The target is a heavy-metal-associated domain-containing protein from Bacillota.

Target sequence: MNKILLINRLNPDDVSEERHRIFFMIGDMKNPDTENKLIDVLHNSNLIEAQDLVLKYNGIELYITIKDIPTIVKLLCDNGFSIYGVYHPYNPEG

Starting nanobody binder, numbered sequentially along the chain: QVQLQESGGGLVQPGGSLRLSCAASGFTVSSNNLYWVRQAPGEGREWVSVIKSDGDPTYYADSVKGRFTIARDNVKNTLYLLMDSLKSDDTAVYYCAALIYNPDDFGYRFHWGQGTQVTVSS

Modelled complex:
């Protein structure tokens, strides 16, 4: 199954402690101030560990539970970030 | 293997100066964003300064502006933080960090040193 819509499967009823790689597509990532503020906000929140963050050119990937997603969305929106998508990224190499 | 090793911490009186160093191996300091981050006892992490891979801009937290200077030495492959006019509130463990591309993730990950203690007291 390799269709984009079928790959982005987030189960909002998943209340488990199982962690997933969750990608947040963030606007204005070409602005270096956006990148610095994004990193600062996430690390100062104490919601994620340093090793659980992967920066990409168009957003940020976090290793978090599904139930953490609304908390992260609220944090980013409260700090002025624009979120264009929240995805469970497809990784063909595993 | 990517490694970062901080040094140069110690005990200093208020108003004093220190220079922290971060020796890097397994990557080049000229090609990566580099950071100083500090953590005081019982507090969260504070992102003190950044120097970007493109050479500009530098960033400083408001708490350290005008007193701290971030720099790198591409020949020695070393990041440093020059700290002047030190205050008791600057007491913390100081970590250097680098944002390094990881092809397995198609993105950049932070790599951290083990930290160096700075204590400012009279």
């Amino acid at each position: 199954m390799n269709k984009i819509l079928l790959i982005n499967r987030l189960n909002p009823d998943d209340v488990s402690e199982e962690r997933h790689r969750i990608f947040f597509m963030i606007g204005d990532m070409k602005n270096p101030d956006t990148e610095n503020k994004l990193i600062d906000v996430l690390h100062n929140s104490n919601l994620i560990e340093a090793q659980d963050l992967v920066l990409k050119y168009n957003g940020i990937e976090l290793y978090i539970t599904i139930k953490d997603i609304p908390t992260i969305v609220k944090l980013l929106c409260d700090n002025g970030f624009s979120i264009y998508g929240v995805y469970h990224p497809y990784n063909p190499e595993g | 293997q990517v490694q970062l090793q901080e040094s140069g911490g110690g005990l200093v009186q208020p108003g004093g100066s220190l220079r922290l160093s971060c020796a890097a191996s397994g990557f080049t300091v000229s090609s990566n964003n580099l950071y100083w981050v500090r953590q005081a006892p019982g507090e969260g992490r504070e992102w003190v300064s950044v120097i970007k891979s493109d050479g500009d801009p530098t960033y400083y937290a408001d708490s350290v502006k005008g007193r701290f200077t971030i720099a790198r030495d591409n020949v020695k492959n070393t990041l440093y933080l020059l700290m002047d006019s030190l205050k008791s509130d600057d007491t913390a463990v100081y970590y250097c960090a680098a944002l390094i591309y990881n092809p397995d993730d198609f993105g950049y990950r932070f790599h951290w040193g083990q930290g160096t203690q700075v204590t400012v007291s009279s």

All structures and outcomes described here come from computation, and none from laboratory measurement.

## Trial 1

Q: In the starting design, the first parent, Lys52 of CDR2 hydrogen-bonds to target Asn36, and Leu99 of CDR3 grazes target Leu55. What do K52W and L99I do together?

A: Predicted affinity falls, and the parent stays. The variant cannot be placed reliably on the target. Losing the lysine's hydrogen bond may contribute, but either change could be responsible.

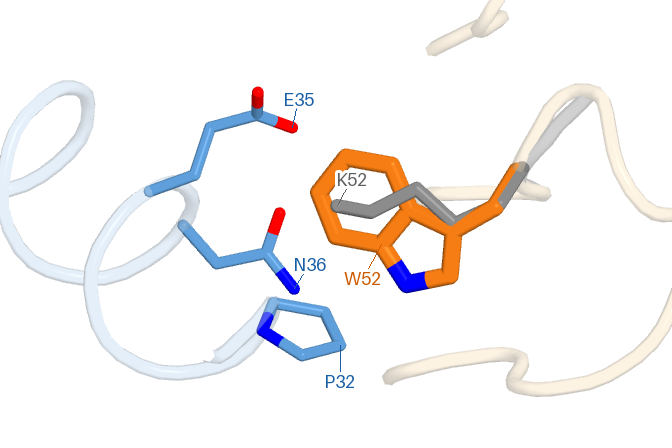
K52W laid onto the parent's pose near target Pro32, Glu35 and Asn36, with the old side chain gray, the new one orange and target residues blue. Here and below, any dashes link polar atoms that lie close in one sampled model; a bond that most other predictions lack is treated as absent in the text.

## Trial 2

Q: Binder Leu99 lightly touches target Leu55, while Arg109 in CDR3 rests on target Val54, hydrogen-bonds to the Gln51 backbone and lies near the like-charged Arg21. How do L99F and R109K fare?

A: The pair is disfavored by the calculation and dropped, with no dependable pose. Lysine keeps the charge but may not reproduce arginine's hydrogen bonding, although its effect is not isolated.

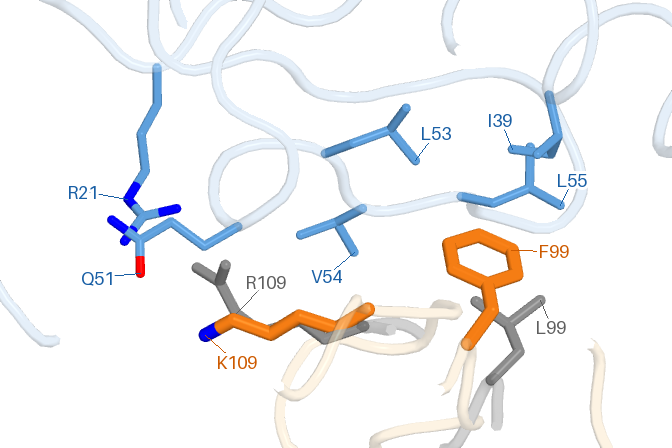
R109K and L99F with target Arg21, Ile39, Gln51, Leu53, Val54 and Leu55.

## Trial 3

Q: Asn33 in CDR1 has no stable contact, whereas binder Arg109 meets target Gln51 and Val54, close to Arg21. What follows from N33R and R109T?

A: The pair is predicted to be neutral and is not kept. Arg33 gains a salt bridge to target Glu35 and a hydrogen bond to Asn36. Thr109 still touches target Val54, shedding both the Gln51 bond and the repulsion from Arg21. Gains and losses may cancel.

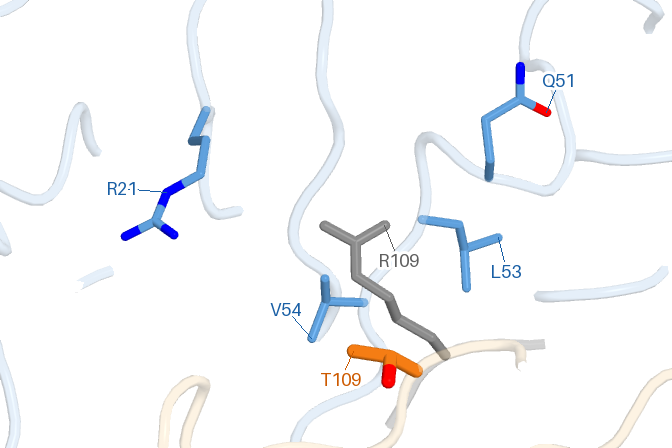
R109T with target Arg21, Gln51, Leu53 and Val54.

## Trial 4

Q: In CDR2, Lys52 hydrogen-bonds to target Asn36, and Tyr59 has no regular partner. What is expected of K52L and Y59H?

A: They are expected to hurt, so the parent stands. The new contacts are uncertain. Leucine's side chain cannot hydrogen-bond, which may matter in this parent, but the histidine could also be at fault.

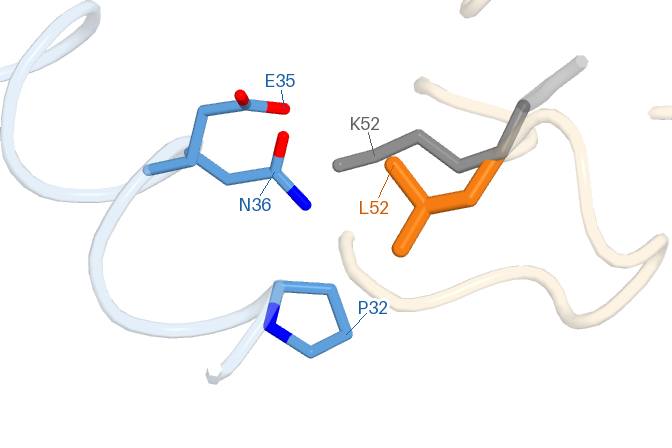
K52L beside target Pro32, Glu35 and Asn36.

## Trial 5

Q: Asn33 and Leu34 in CDR1 and Gly55 in CDR2 make no lasting contact with the target. Do N33D, L34M and G55E alter the prediction?

A: Predicted affinity is about level, and none is carried forward. Met34 and Glu55 find no partner. Asp33 sits near the like-charged target Glu35, so position 33 appears to tolerate either charge.

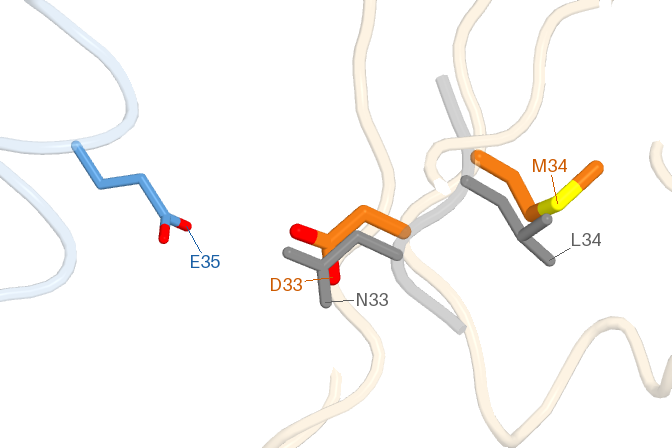
N33D and L34M with target Glu35.

## Trial 6

Q: In CDR1, Ser30 has no consistent contact, and Tyr35 just brushes target Ile39. What happens with S30I and Y35R?

A: The variant is a better predicted binder and becomes the parent. Arg35 hydrogen-bonds to target Asn36 and forms a salt bridge with Asp40, while binder Arg109 no longer lies close to target Arg21. Since Ile30 has no partner, the likelier source of the gain is arginine's long, positive side chain reaching an acidic helix.

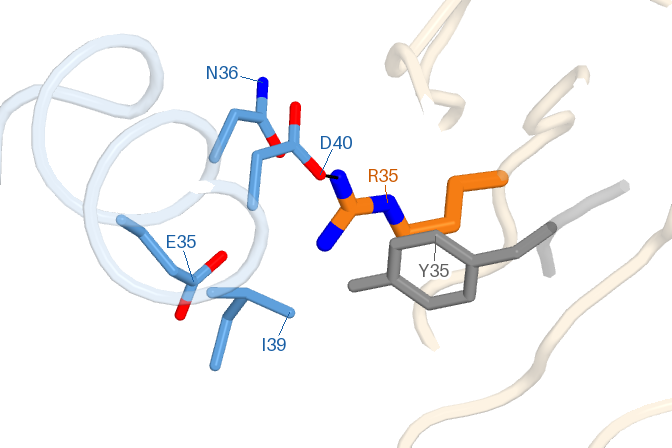
Y35R with target Glu35, Asn36, Ile39 and Asp40.

## Trial 7

Q: Binder Arg35 bonds to target Asn36 and Asp40, binder Tyr59 now rests on target Pro32, and Asp104 in CDR3 has no stable contact. How do R35N, Y59W and D104S compare?

A: They are predicted to be deleterious and are discarded. No trustworthy pose emerges, but a short, neutral asparagine cannot keep the salt bridge, which plausibly explains part of the loss.

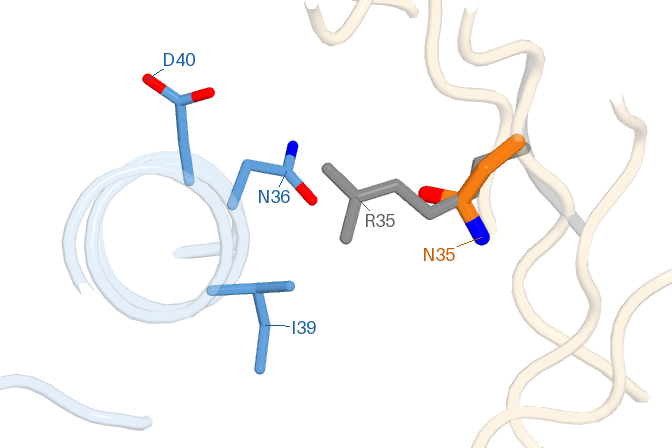
R35N near target Asn36, Ile39 and Asp40.

## Trial 8

Q: In CDR3, Asp105 touches target Val54 and makes backbone hydrogen bonds to Arg21 and Lys56. Binder Tyr108 pairs backbone to backbone with target Leu55. What do D105T and Y108F do?

A: Predicted affinity falls sharply, and the parent stays. With no reliable structure, the cause is unclear. A branched threonine or the missing tyrosine hydroxyl might disturb the loop shape that aligns those backbone bonds.

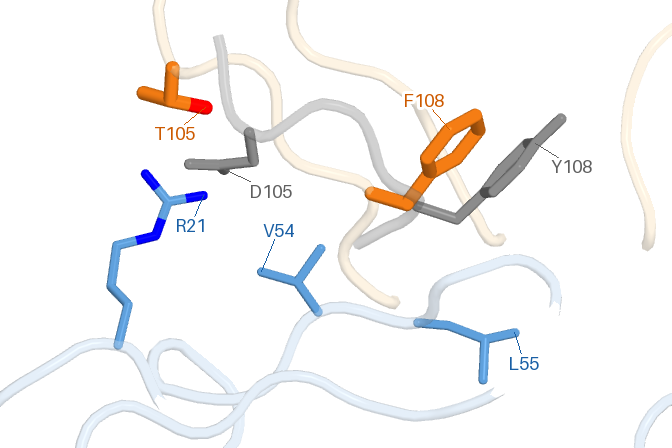
Y108F and D105T laid onto the parent's pose, with target Arg21, Val54 and Leu55.

## Trial 9

Q: Binder Arg35 engages target Asn36 and Asp40. In CDR3, Phe106 makes a backbone hydrogen bond to target Lys56, and Arg109 contacts target Gln51 and Val54. What comes of R35Y, F106D and R109I?

A: This variant is a poorer predicted binder and is set aside. Its placement is uncertain. Removing the polar contacts of both arginines is a plausible cost, though no single change can be blamed.

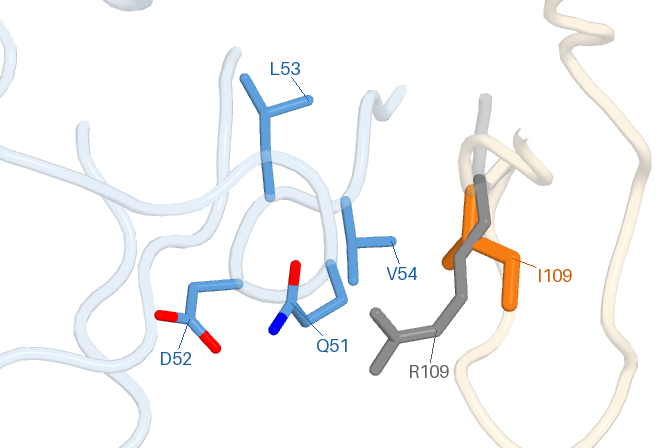
R109I with target Gln51, Asp52, Leu53 and Val54.

## Trial 10

Q: Gly107 in CDR3 skims target Val54, Leu55 and Lys56. What does G107D do alone?

A: It is strongly disfavored by the calculation and dropped. The model settles on no clear pose. So close to the target strand there may be no room for a charged side chain, or the loop may need glycine's backbone freedom.

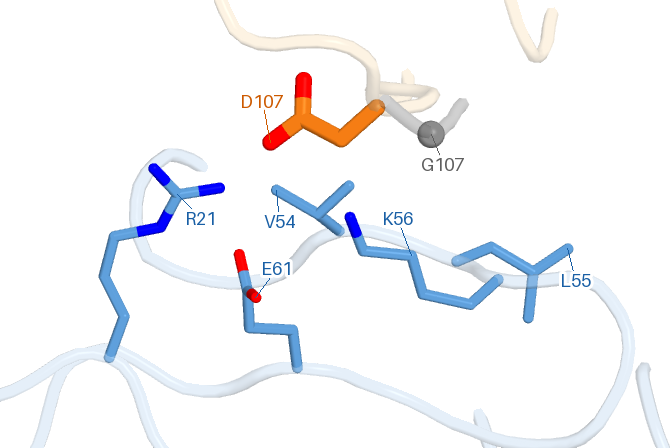
G107D laid onto the parent's pose, with target Arg21, Val54, Leu55, Lys56 and Glu61.

## Trial 11

Q: Binder Phe106 and Tyr108 make backbone hydrogen bonds to target Lys56 and Leu55, respectively. How do F106W and Y108L fare?

A: The changes are expected to hurt and are not adopted. The new contacts cannot be assigned, and the old backbone bonds do not explain the loss. As in trial 8, replacing Tyr108 may unsettle the loop.

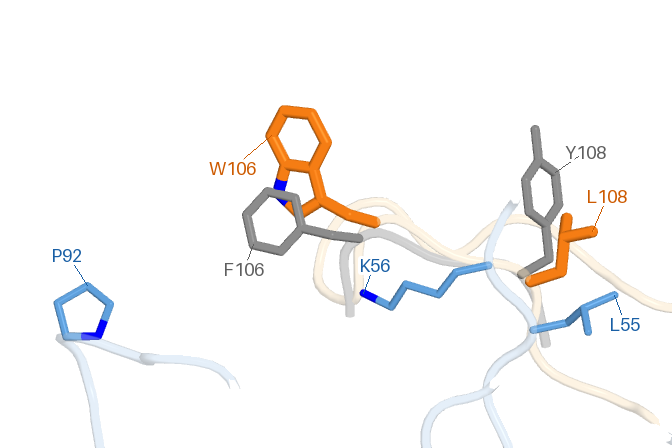
Y108L and F106W with target Leu55, Lys56 and Pro92.

## Trial 12

Q: Binder Gly55 has no regular partner, and Phe106 bonds through its backbone to target Lys56. What is the effect of G55P and F106D?

A: Predicted affinity rises greatly, making this the parent. Asp106 trades the Lys56 bond for a salt bridge with target Lys3, Pro55 has no stable contact, and binder Arg109 is again near target Arg21. The new charge pair may drive the gain, and proline may stiffen CDR2. Neither is isolated, and F106D also appeared in the poorer variant of trial 9, so accompanying changes matter.

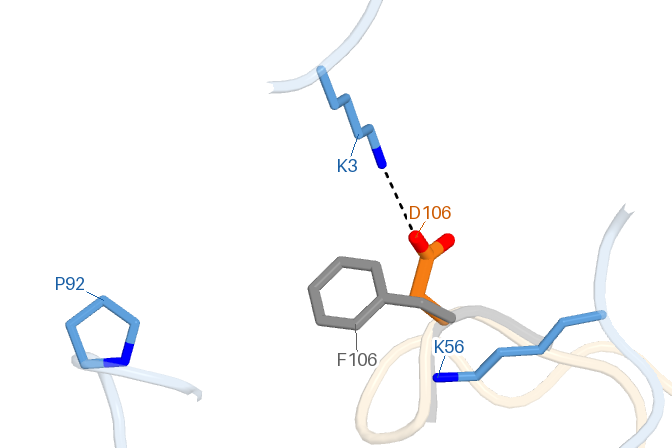
F106D with target Lys3, Lys56 and Pro92.

## Trial 13

Q: Binder Tyr59 lies against target Pro32. What happens when Y59F removes its hydroxyl?

A: The change is predicted to be neutral, and tyrosine stays. Phe59 rests on the same proline, suggesting that the ring is enough for this contact.

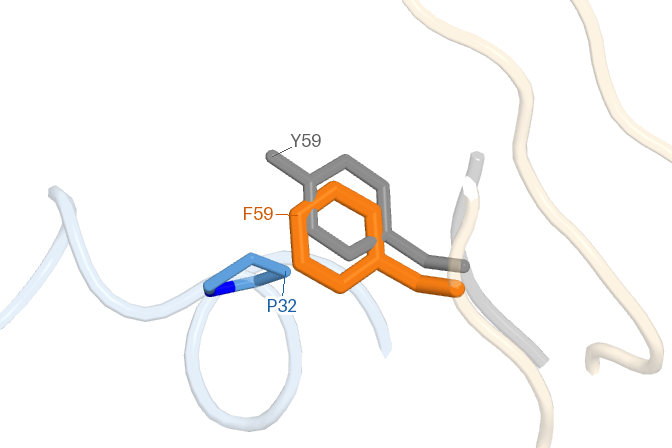
Y59F beside target Pro32.

## Trial 14

Q: Binder Lys52 now only grazes target Glu35. Binder Asp105 forms a salt bridge with target Arg21, touches Val54 and makes a backbone hydrogen bond to Lys56. What do K52T and D105L bring?

A: Predicted affinity is essentially unchanged, so neither is kept. Thr52 has no lasting contact. Leu105 lies against target Arg21 and Val54 and retains the backbone bond, while binder Arg109 is no longer close to Arg21. Nonpolar packing and reduced repulsion may offset the lost salt bridge.

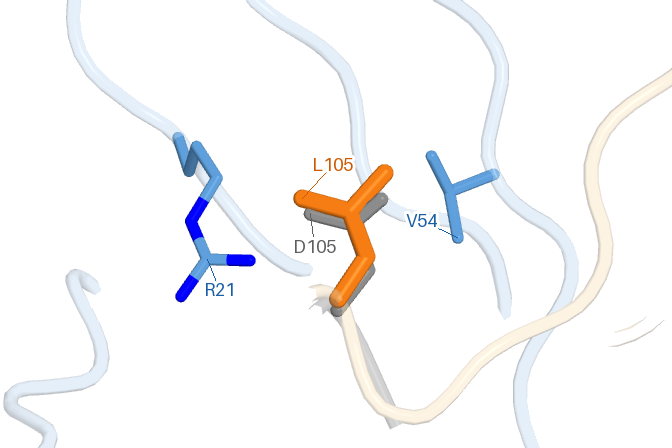
D105L with target Arg21 and Val54.

## Trial 15

Q: Binder Leu99 sits against target Leu55. How does L99F fare by itself?

A: It is predicted to be beneficial and joins the parent. Phe99 reaches target Ile39 and Leu53 as well as Leu55, probably filling this hydrophobic patch more fully. Binder Phe110 leaves target Ile39, meets Ala50 and pairs backbones with Leu53, and binder Arg109 gains a salt bridge to target Asp52. The loss in trial 2 may therefore reflect R109K or the different parent.

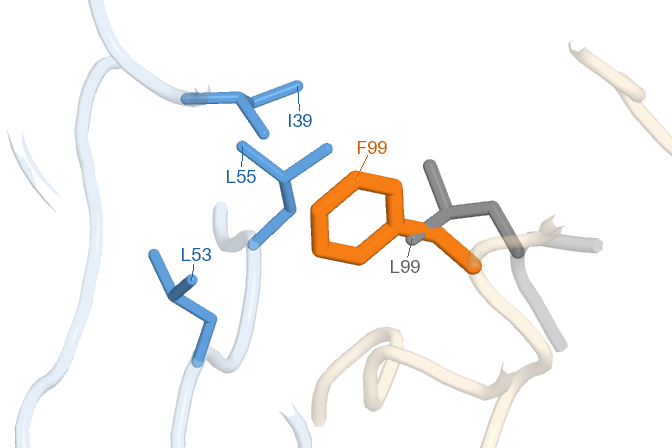
L99F with target Ile39, Leu53 and Leu55.

## Trial 16

Q: Leu34 in CDR1, Asp56 in CDR2 and Tyr101 in CDR3 all lack stable target contacts. What results from L34M, D56G and Y101W?

A: The set is favored by the calculation and carried forward. The new residues also lack stable partners, so contacts do not explain the gain. An effect on loop shape is possible.

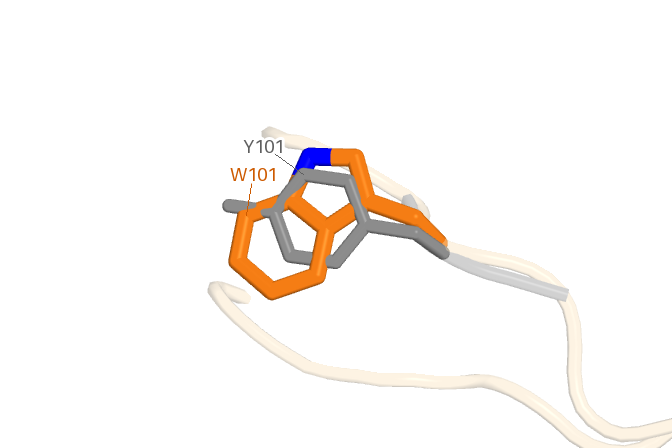
Y101W, with no target residue near enough to draw.

## Trial 17

Q: Binder Tyr108 pairs backbones with target Leu55. Binder Phe110 does so with target Leu53 and lies against His43 and Ala50. What do Y108M and F110I do?

A: The variant is a far poorer predicted binder and is rejected. Met108 keeps its backbone bond, but Ile110 loses the phenylalanine's contacts and touches target Ile39 instead. Binder Phe99 loses target Leu53, binder Arg109 loses target Asp52, and framework Trp47 shifts from target Asp40 to Asp33. The ring at 110 may hold this region in register, though Y108M could share the blame.

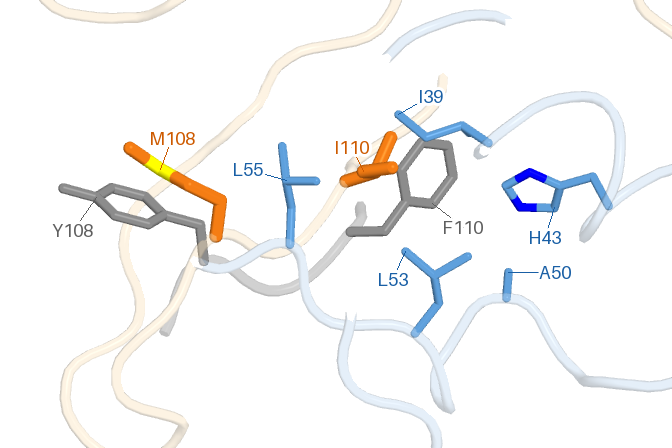
F110I and Y108M with target Ile39, His43, Ala50, Leu53 and Leu55.

## What the predictions favor

The best design comes from trial 16 and carries S30I, L34M, Y35R, G55P, D56G, L99F, Y101W and F106D. It is a far better predicted binder than the start, with a confidently modelled interface.

Final sequence: QVQLQESGGGLVQPGGSLRLSCAASGFTVISNNMRWVRQAPGEGREWVSVIKSDPGPTYYADSVKGRFTIARDNVKNTLYLLMDSLKSDDTAVYYCAAFIWNPDDDGYRFHWGQGTQVTVSS

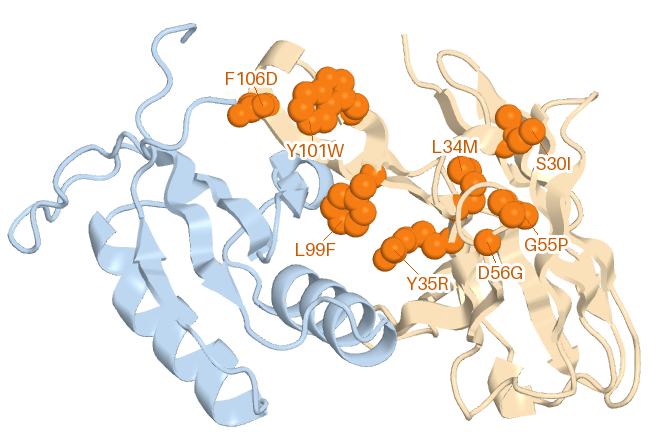
The final complex, with the target pale blue, the binder pale orange and side chains that differ from the start as orange spheres.

The predictions favor a CDR3 that runs along target Leu53 to Lys56, held by backbone hydrogen bonds from binder positions 105, 108 and 110. Aromatic rings suit the adjoining surface: binder Phe99 covers target Ile39, Leu53 and Leu55, and binder Phe110 meets target His43 and Ala50. Framework Arg45, Trp47 and Trp112 add contacts with the target's helices, and either tyrosine or phenylalanine at binder position 59 serves against target Pro32.

Around this core, the favored designs carry complementary charges. Binder Arg35 bonds to target Asn36 and a nearby acid (Glu35 in the final model), and binder Arg109 pairs with target Asp52. Binder Asp106, introduced with Pro55, initially reaches target Lys3, though that bridge is not among the final contacts. Binder position 105 appears to accept aspartate or leucine beside target Arg21.

The clearest change to avoid in the binder is G107D. The predictions also disfavor every variant that replaces Arg35, Tyr108 or Phe110, although each of those replacements comes with other changes.